# A nanobody against bacterial cyclopropane-fatty-acyl-phospholipid synthase, side chain by side chain

The target, a bacterial cyclopropane-fatty-acyl-phospholipid synthase or possibly one domain of it: MGVDYQKITEEILELAGMKINGSAPWDIQVHNKEFFKRVISEGELGIGESYVDGWWDAEKIESIYR

The starting binder, a nanobody of 123 residues: QVQLQESGGGLVQAGGSLRLTCALSERTDGILVLGWFRQPPGKEREFVASLIVVFGLIHYTDSVKGRFTISRDNAENTLYLQMNSLKTEDTAVYYCAALILLDTTTGETKKYWGQGTQVTVSS

Modelled complex:
Amino acid sequence: MGVDYQKITEEILELAGMKINGSAPWDIQVHNKEFFKRVISEGELGIGESYVDGWWDAEKIESIYR
Amino acid sequence: QVQLQESGGGLVQAGGSLRLTCALSERTDGILVLGWFRQPPGKEREFVASLIVVFGLIHYTDSVKGRFTISRDNAENTLYLQMNSLKTEDTAVYYCAALILLDTTTGETKKYWGQGTQVTVSS
């Protein structure tokens, strides 16, 4: 079977104190299902570029980079 | 077989500082997330801070933001939690955790937890 990118992404966010499509300000709202493969495949570039492309957002986008 | 071992806990007065260390037993590729959780007395385990290694992001729970700093030593396979301006509410057993991608072909992952280290903040 192929890789379940959504499951991997959900496991990442769970350990990061975040949820997919949850109600908290830091939770990630996903608008394009291709988001999951992109972010697992491309890492930092994937998360940043998919945000620019409108594939996800969050109410509280502020983050501590680095 | 990766094992996580926390250290650095102890008794400290409010306003003080502690630095927690989480040692991973071996150098490991495939780390997706490194995180700190805590369990206060009589409460469920709760999220504290994470390094979302795969995404290059950091997330803190609101109650520790500005006081706690999560970091990693690139050379030593070690995760840190620097805790400043400690409050009695920070009293808890602190756990480190890791999510590791074991097999890129199958997408198999595994979550690892340490045994915990006690932090007690007195007034």

All structures and binding effects described here were predicted, and none was measured. Residues are numbered sequentially along each chain, without an antibody numbering scheme.

The site centred on a target helix presenting hydrophobic Ile8, Ile12, Leu15 and Ala16 beside acidic Glu11 and Glu14. The binder's Val33, Phe37, Ala97 and Trp113 gathered around target Leu15, and its CDR3 loop met the glutamates. CDR2 covered target Ala16 and reached a second helical stretch, Val39 to Ile47, as well as the target's tail, Ile64 to Arg66.

Each candidate was made from the best design so far and compared with it. All mutations were in the binder.

## CDR2 and the hydrophobic patch

The prediction for Phe55→Lys was much weaker binding. In CDR2, Phe55 had rested against target Ile12, Val39, Gly43 and Ile47, whereas the lysine candidate could not be placed reliably on the target. The likely cause was the loss of a broad aromatic surface, together with the cost of burying a charge among nonpolar groups. Phe55 stayed.

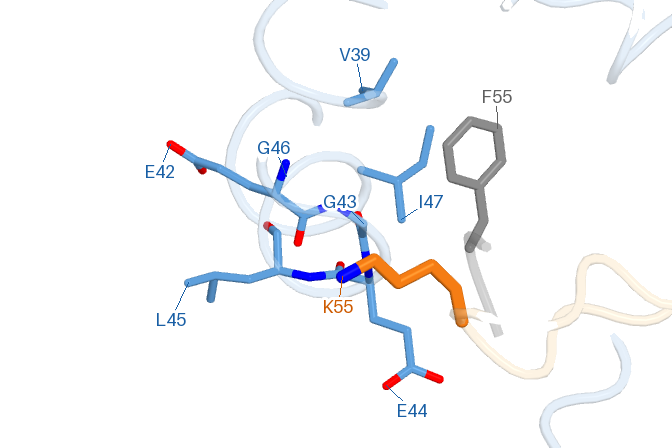
Phe55→Lys laid onto the earlier design's pose near target Val39, Gly43 and Ile47, with the old side chain gray, the new one orange and target residues blue. Here and below, any dashes link polar atoms that lie close in one sampled model; the discussion ignores those that don't recur across predictions.

If tested, Leu57→Met would be expected to come out ahead of the starting design. This CDR2 leucine had leaned on target Tyr65, while methionine lightly brushed Ile47, Ser63, Ile64 and Tyr65. A flexible, unbranched chain may have suited that uneven surface, although such faint contacts did not fully explain the gain. Met57 was carried forward.

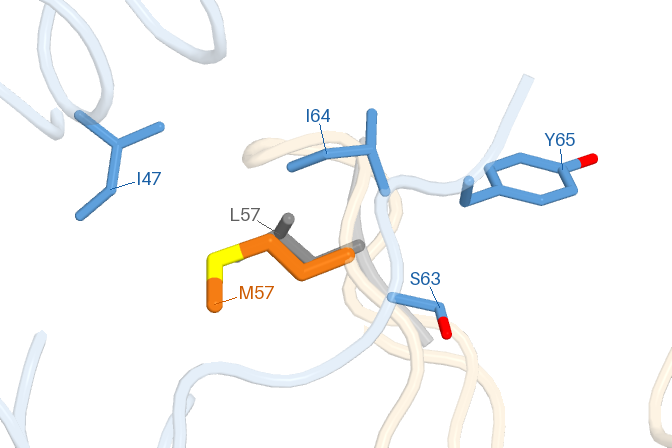
Leu57→Met beside target Ile47, Ser63, Ile64 and Tyr65.

## CDR3 and the acidic side of the helix

Introducing Leu99→Arg into CDR3 raised the predicted affinity. Leucine had lain against target Glu11 and Ile12. Arginine gave up Ile12, stayed against Glu11 and formed a salt bridge with Glu14. Its long stem and positive tip probably matched this acidic surface better than a purely nonpolar side chain did. Arg99 joined Met57 in the best design so far.

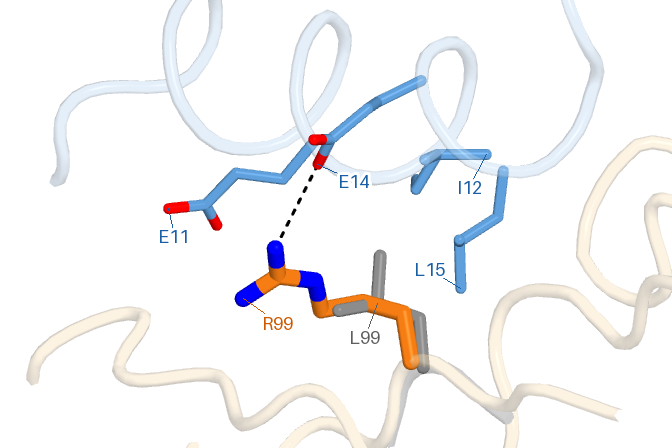
Leu99→Arg beside target Glu11, Ile12, Glu14 and Leu15.

Arg99→Leu/Thr109→Ile was predicted to weaken binding and was set aside. Leucine regained target Ile12 but lost the salt bridge to Glu14. Also in CDR3, isoleucine kept threonine's contact with target Ile8 but could only rest against Glu11, where threonine had made a hydrogen bond. The binder's Lys111 moved its own salt bridge from target Glu14 to Glu11. Lost polar pairing was a plausible cause, but this candidate could not apportion it between the mutations.

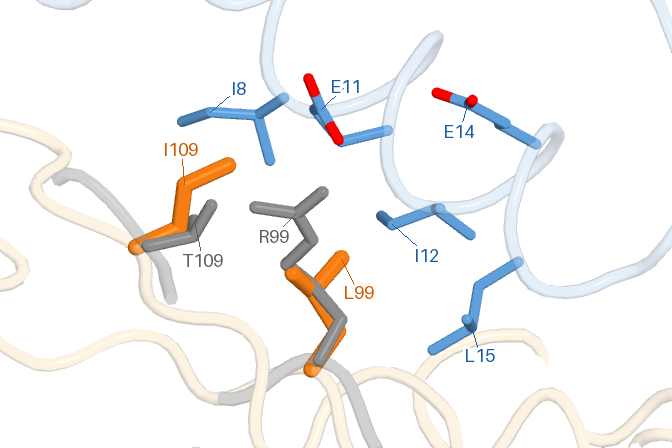
Arg99→Leu/Thr109→Ile along target Ile8, Glu11, Ile12, Glu14 and Leu15.

In a test, Asp103→Ser would be expected to finish about level with the best design so far. Neither side chain made a lasting target contact from this CDR3 position, which probably explained why removing a negative charge mattered so little. Asp103 remained.

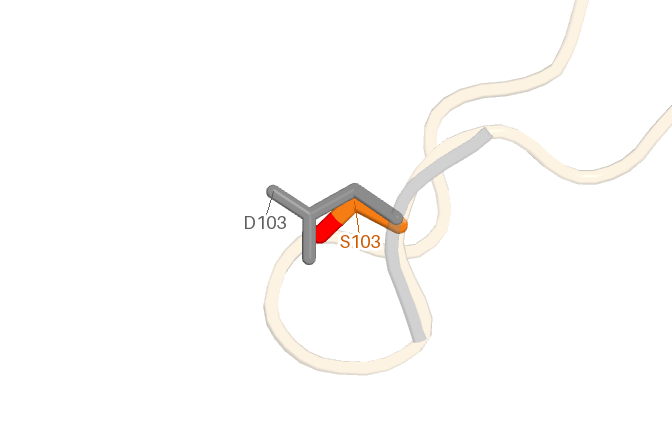
Asp103→Ser, with no target residue close enough to be drawn.

Introducing Thr105→Ser left the computed affinity about the same. Both residues only grazed target Val3, so threonine's extra methyl group appeared to do little at this edge of CDR3. The mutation was not kept.

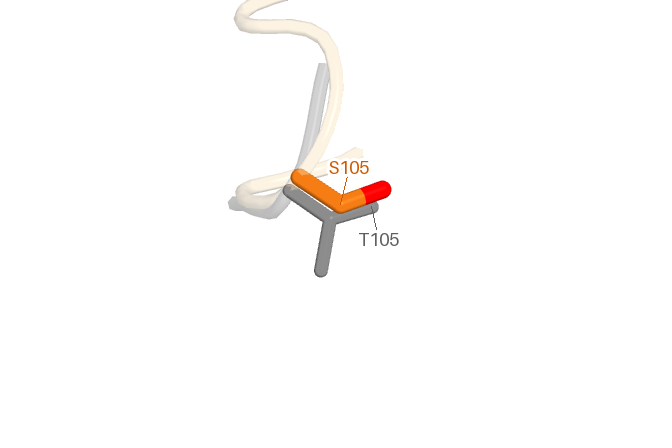
Thr105→Ser, with no target residue near enough to appear.

## Around target Leu15 and Ala16, and out to the rim

His59→Asn was expected to weaken binding. The CDR2 histidine had hydrogen-bonded to the backbone of target Ala16 and nestled against Met18 and Trp26. Asparagine preserved all of these and added target Ile64, with which the binder's Ile58 also gained a backbone hydrogen bond. The contacts therefore did not explain the decline, though the larger ring may have filled the space better. His59 stayed.

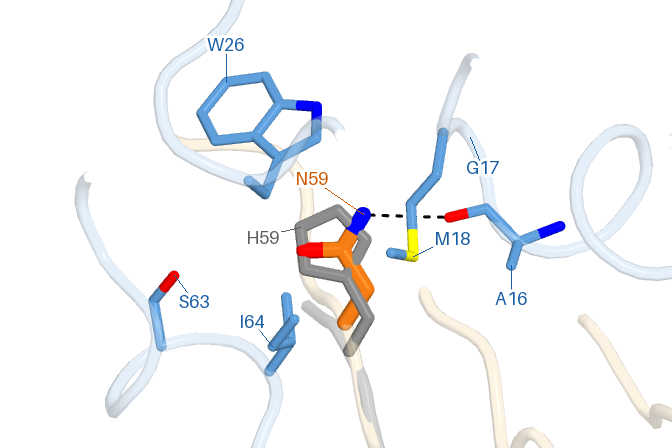
His59→Asn among target Ala16, Met18, Trp26 and Ile64.

Met57→Leu/Thr109→Val was predicted to fall far behind the best design so far and was dropped. Met57 had skimmed target Met18, Ile47, Ser63 and Ile64, and Thr109 had touched Ile8 while hydrogen-bonding to Glu11. No dependable bound arrangement emerged for the pair. Valine resembles threonine in shape but lacks its hydroxyl, and the starting design had accommodated Leu57, so suspicion fell on the missing hydrogen bond. Valine was not tried alone, however.

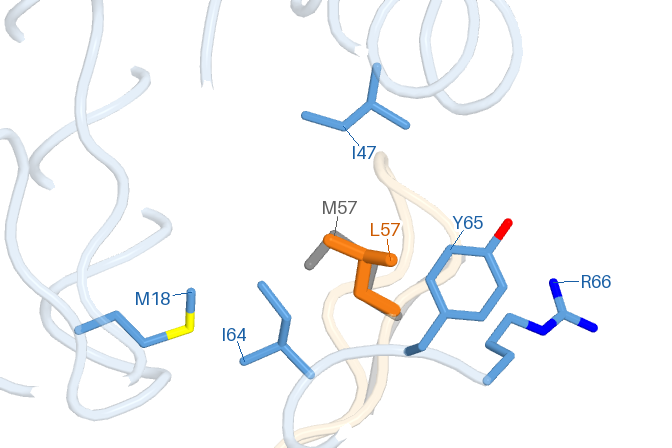
Met57→Leu near target Met18, Ile47, Ile64, Tyr65 and Arg66.

Putting Thr104→Arg into CDR3 kept the modelled affinity roughly where it was. Like threonine, arginine made only glancing contact with target Val3. Added positive charge seemed of little use without an acidic partner such as Arg99 had found, and Thr104 was retained.

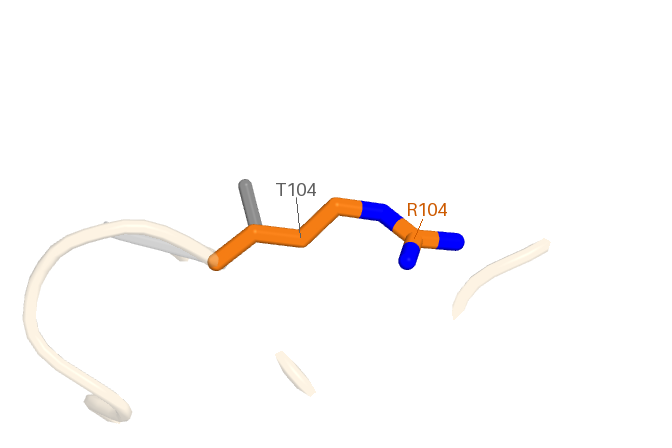
Thr104→Arg, with no target residue within drawing range.

The prediction for Gly35→Pro, in CDR1, was essentially unchanged binding. Proline pressed against target Leu15, which glycine had scarcely reached, and the binder's Ser50 and Ile58 gained hydrogen bonds to the target backbone. Meanwhile, binder Ala97 lost target Leu15 and binder Val54 lost target Ile12. The gains and losses may have cancelled, and Gly35 stayed.

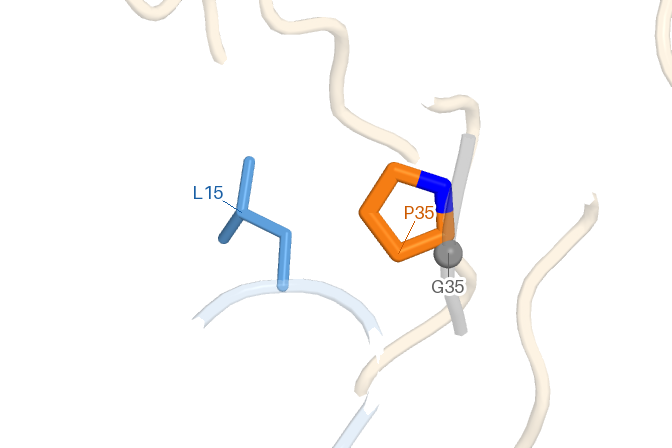
Gly35→Pro beside target Leu15.

If tested, Ile52→Thr/Thr105→Trp would be expected to trail the best design so far. In CDR2, Ile52 had covered target Ala16, whereas threonine met Ile12. The hydrogen bond to the Ala16 backbone also passed from the binder's His59 to its Ser50. Trp105, despite its bulk, still only grazed target Val3. The rearrangement suggested position 52 as the cause without establishing it, and neither mutation was kept.

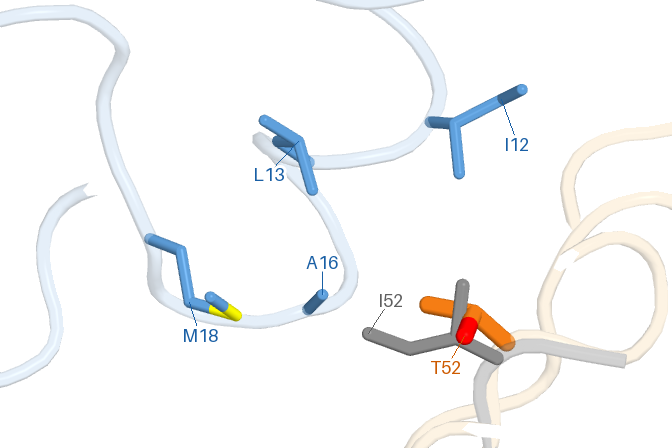
Ile52→Thr near target Ile12, Leu13, Ala16 and Met18.

Introducing Leu51→Tyr/Val54→Ile into CDR2 raised the predicted affinity. Leu51 had made no lasting target contact, while tyrosine just reached Arg66. At position 54, the larger isoleucine rested on target Ile40 instead of Ile12 and preserved the backbone hydrogen bond with Glu44. The binder's His59 also picked up target Ile64. Better nonpolar coverage may have helped, but neither mutation could be credited alone. Both were carried forward with Met57 and Arg99.

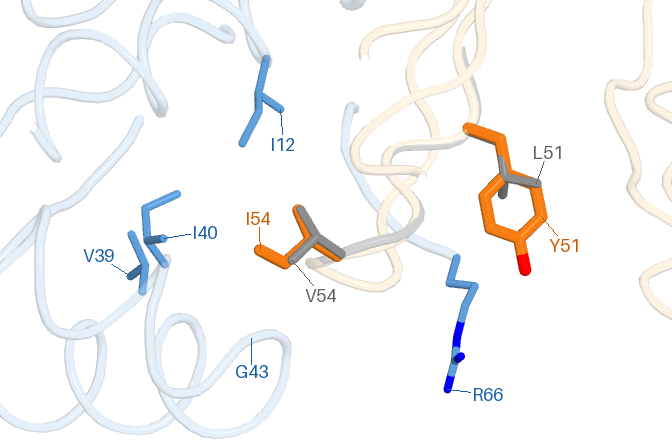
Leu51→Tyr/Val54→Ile with target Ile12, Val39, Ile40, Gly43 and Arg66.

## The CDR3 and CDR2 flanks of the site

Thr106→Gly/Lys111→Trp was predicted to weaken binding greatly and was discarded. Position 106 stayed in faint contact with target Val3. Further along CDR3, tryptophan kept lysine's contact with target Leu15 but could not replace its salt bridge to Glu14. The whole binder shifted: its framework Phe37 lost target Leu15, and its Phe47 lost Ala16 and Gly17. New contacts made by the binder's Phe55 and Met57 apparently did not compensate.

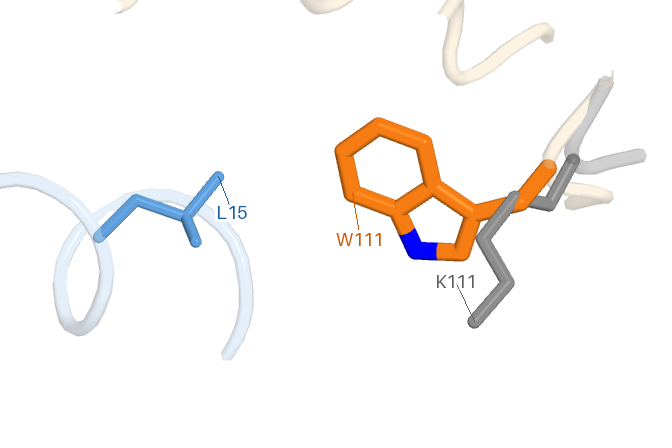
Lys111→Trp beside target Leu15, with the old binder laid onto the new pose.

Ile58→Pro/Thr109→Leu was expected to land far behind the best design so far. In CDR2, Ile58 had lain against target Arg66 and made a backbone hydrogen bond with Tyr65, while Thr109 had engaged target Ile8 and Glu11. The candidate yielded no trustworthy complex. Proline has no backbone amide hydrogen and leucine has no hydroxyl, so either could have broken a useful hydrogen bond. Neither was kept.

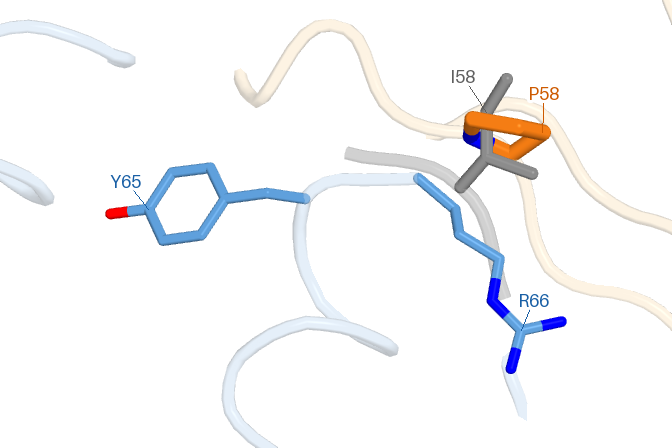
Ile58→Pro beside target Tyr65 and Arg66.

Introducing Arg99→Leu alone lowered the computed affinity. Leucine again traded the salt bridge with target Glu14 for contact with Ile12. Elsewhere, binder His59 lost target Ile64 and binder Trp113 lost target Leu15. The exchange had now favored arginine in both directions, supporting the inference that charge pairing was worth more here than nonpolar contact. Arg99 stayed.

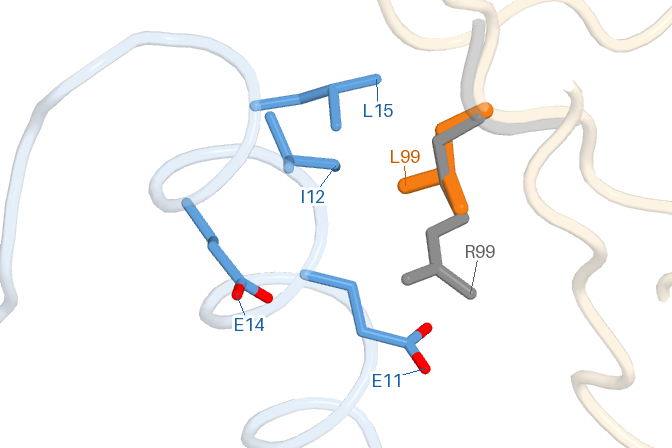
Arg99→Leu beside target Glu11, Ile12, Glu14 and Leu15.

The prediction for Ile52→Tyr was much weaker binding. Isoleucine had sat directly against target Ala16, and with tyrosine the binder found no convincing placement. Alanine's small side chain lets a partner approach the helix closely, so there was probably too little room for an aromatic ring. Ile52 was retained.

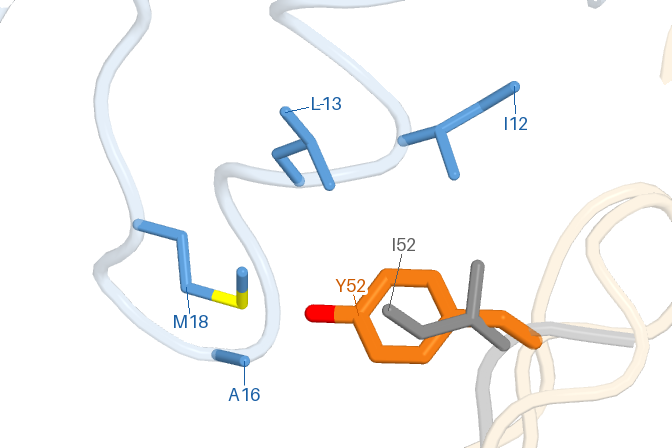
Ile52→Tyr near target Ile12, Leu13, Ala16 and Met18.

If tested, Thr106→Tyr would be expected to come out about level with the best design so far. The large ring merely brushed target Val3, as threonine had, suggesting that this stretch of CDR3 had little surface to grip. Thr106 remained.

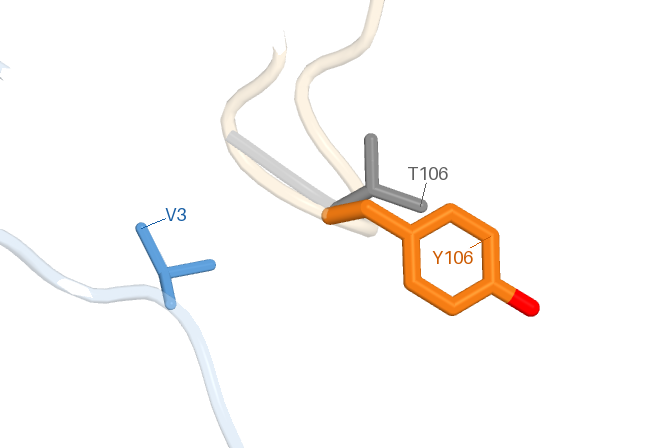
Thr106→Tyr near target Val3.

Introducing Lys111→Trp alone sharply lowered the predicted affinity. Lysine had both paired with target Glu14 and rested against Leu15, while the tryptophan candidate could not be positioned with confidence. This mutation was thus enough for a large loss without Thr106→Gly. The missing charge, the added bulk or both may have been responsible, and Lys111 stayed.

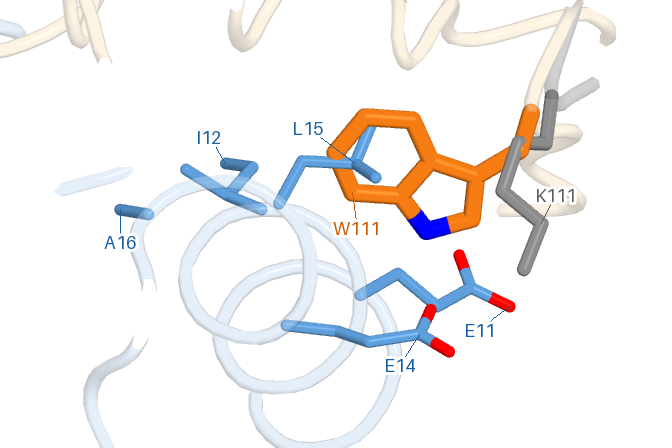
Lys111→Trp laid onto the earlier design's pose near target Glu11, Glu14 and Leu15.

## The assembled interface

The best design overall carried Leu51→Tyr/Val54→Ile/Leu57→Met/Leu99→Arg. It was predicted to bind far better than the starting nanobody, and its interface was modelled with confidence.

Its sequence: QVQLQESGGGLVQAGGSLRLTCALSERTDGILVLGWFRQPPGKEREFVASYIVIFGMIHYTDSVKGRFTISRDNAENTLYLQMNSLKTEDTAVYYCAARILLDTTTGETKKYWGQGTQVTVSS

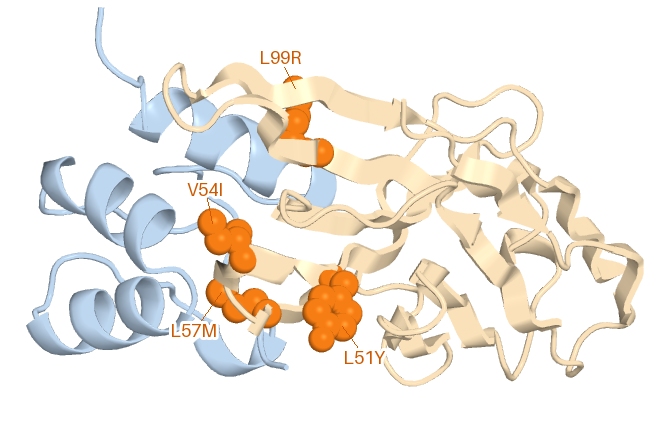
The whole final complex, with the target pale blue, the binder pale orange and the side chains that differ from the start as orange spheres.

## What this target wants from a binder

The predictions favored a snug nonpolar cover over the target's helices. Binder Phe55 lay on target Ile12, Val39 and Ile47, binder Ile52 on target Ala16, and binder Val33, Phe37, Ala97 and Trp113 around target Leu15. Elsewhere in CDR2, they preferred methionine to leucine at 57, histidine to asparagine at 59, and Tyr51 with Ile54 as a pair. Backbone hydrogen bonds from positions 54 and 58 completed that side.

On the acidic side, they favored long, positive side chains, with binder Arg99 and Lys111 both paired to target Glu14. Thr109, hydrogen-bonded to target Glu11, looked worth keeping, although it was only ever changed alongside another residue. Single mutations at binder positions 103 to 106 made little difference.

The choices to avoid, according to the predictions, were lysine in the hydrophobic patch at 55, a bulky aromatic ring at 52 or 111, and leucine in place of arginine at 99. On the less certain evidence of paired mutations, the same went for threonine at 52, proline at 58 and nonpolar side chains at 109.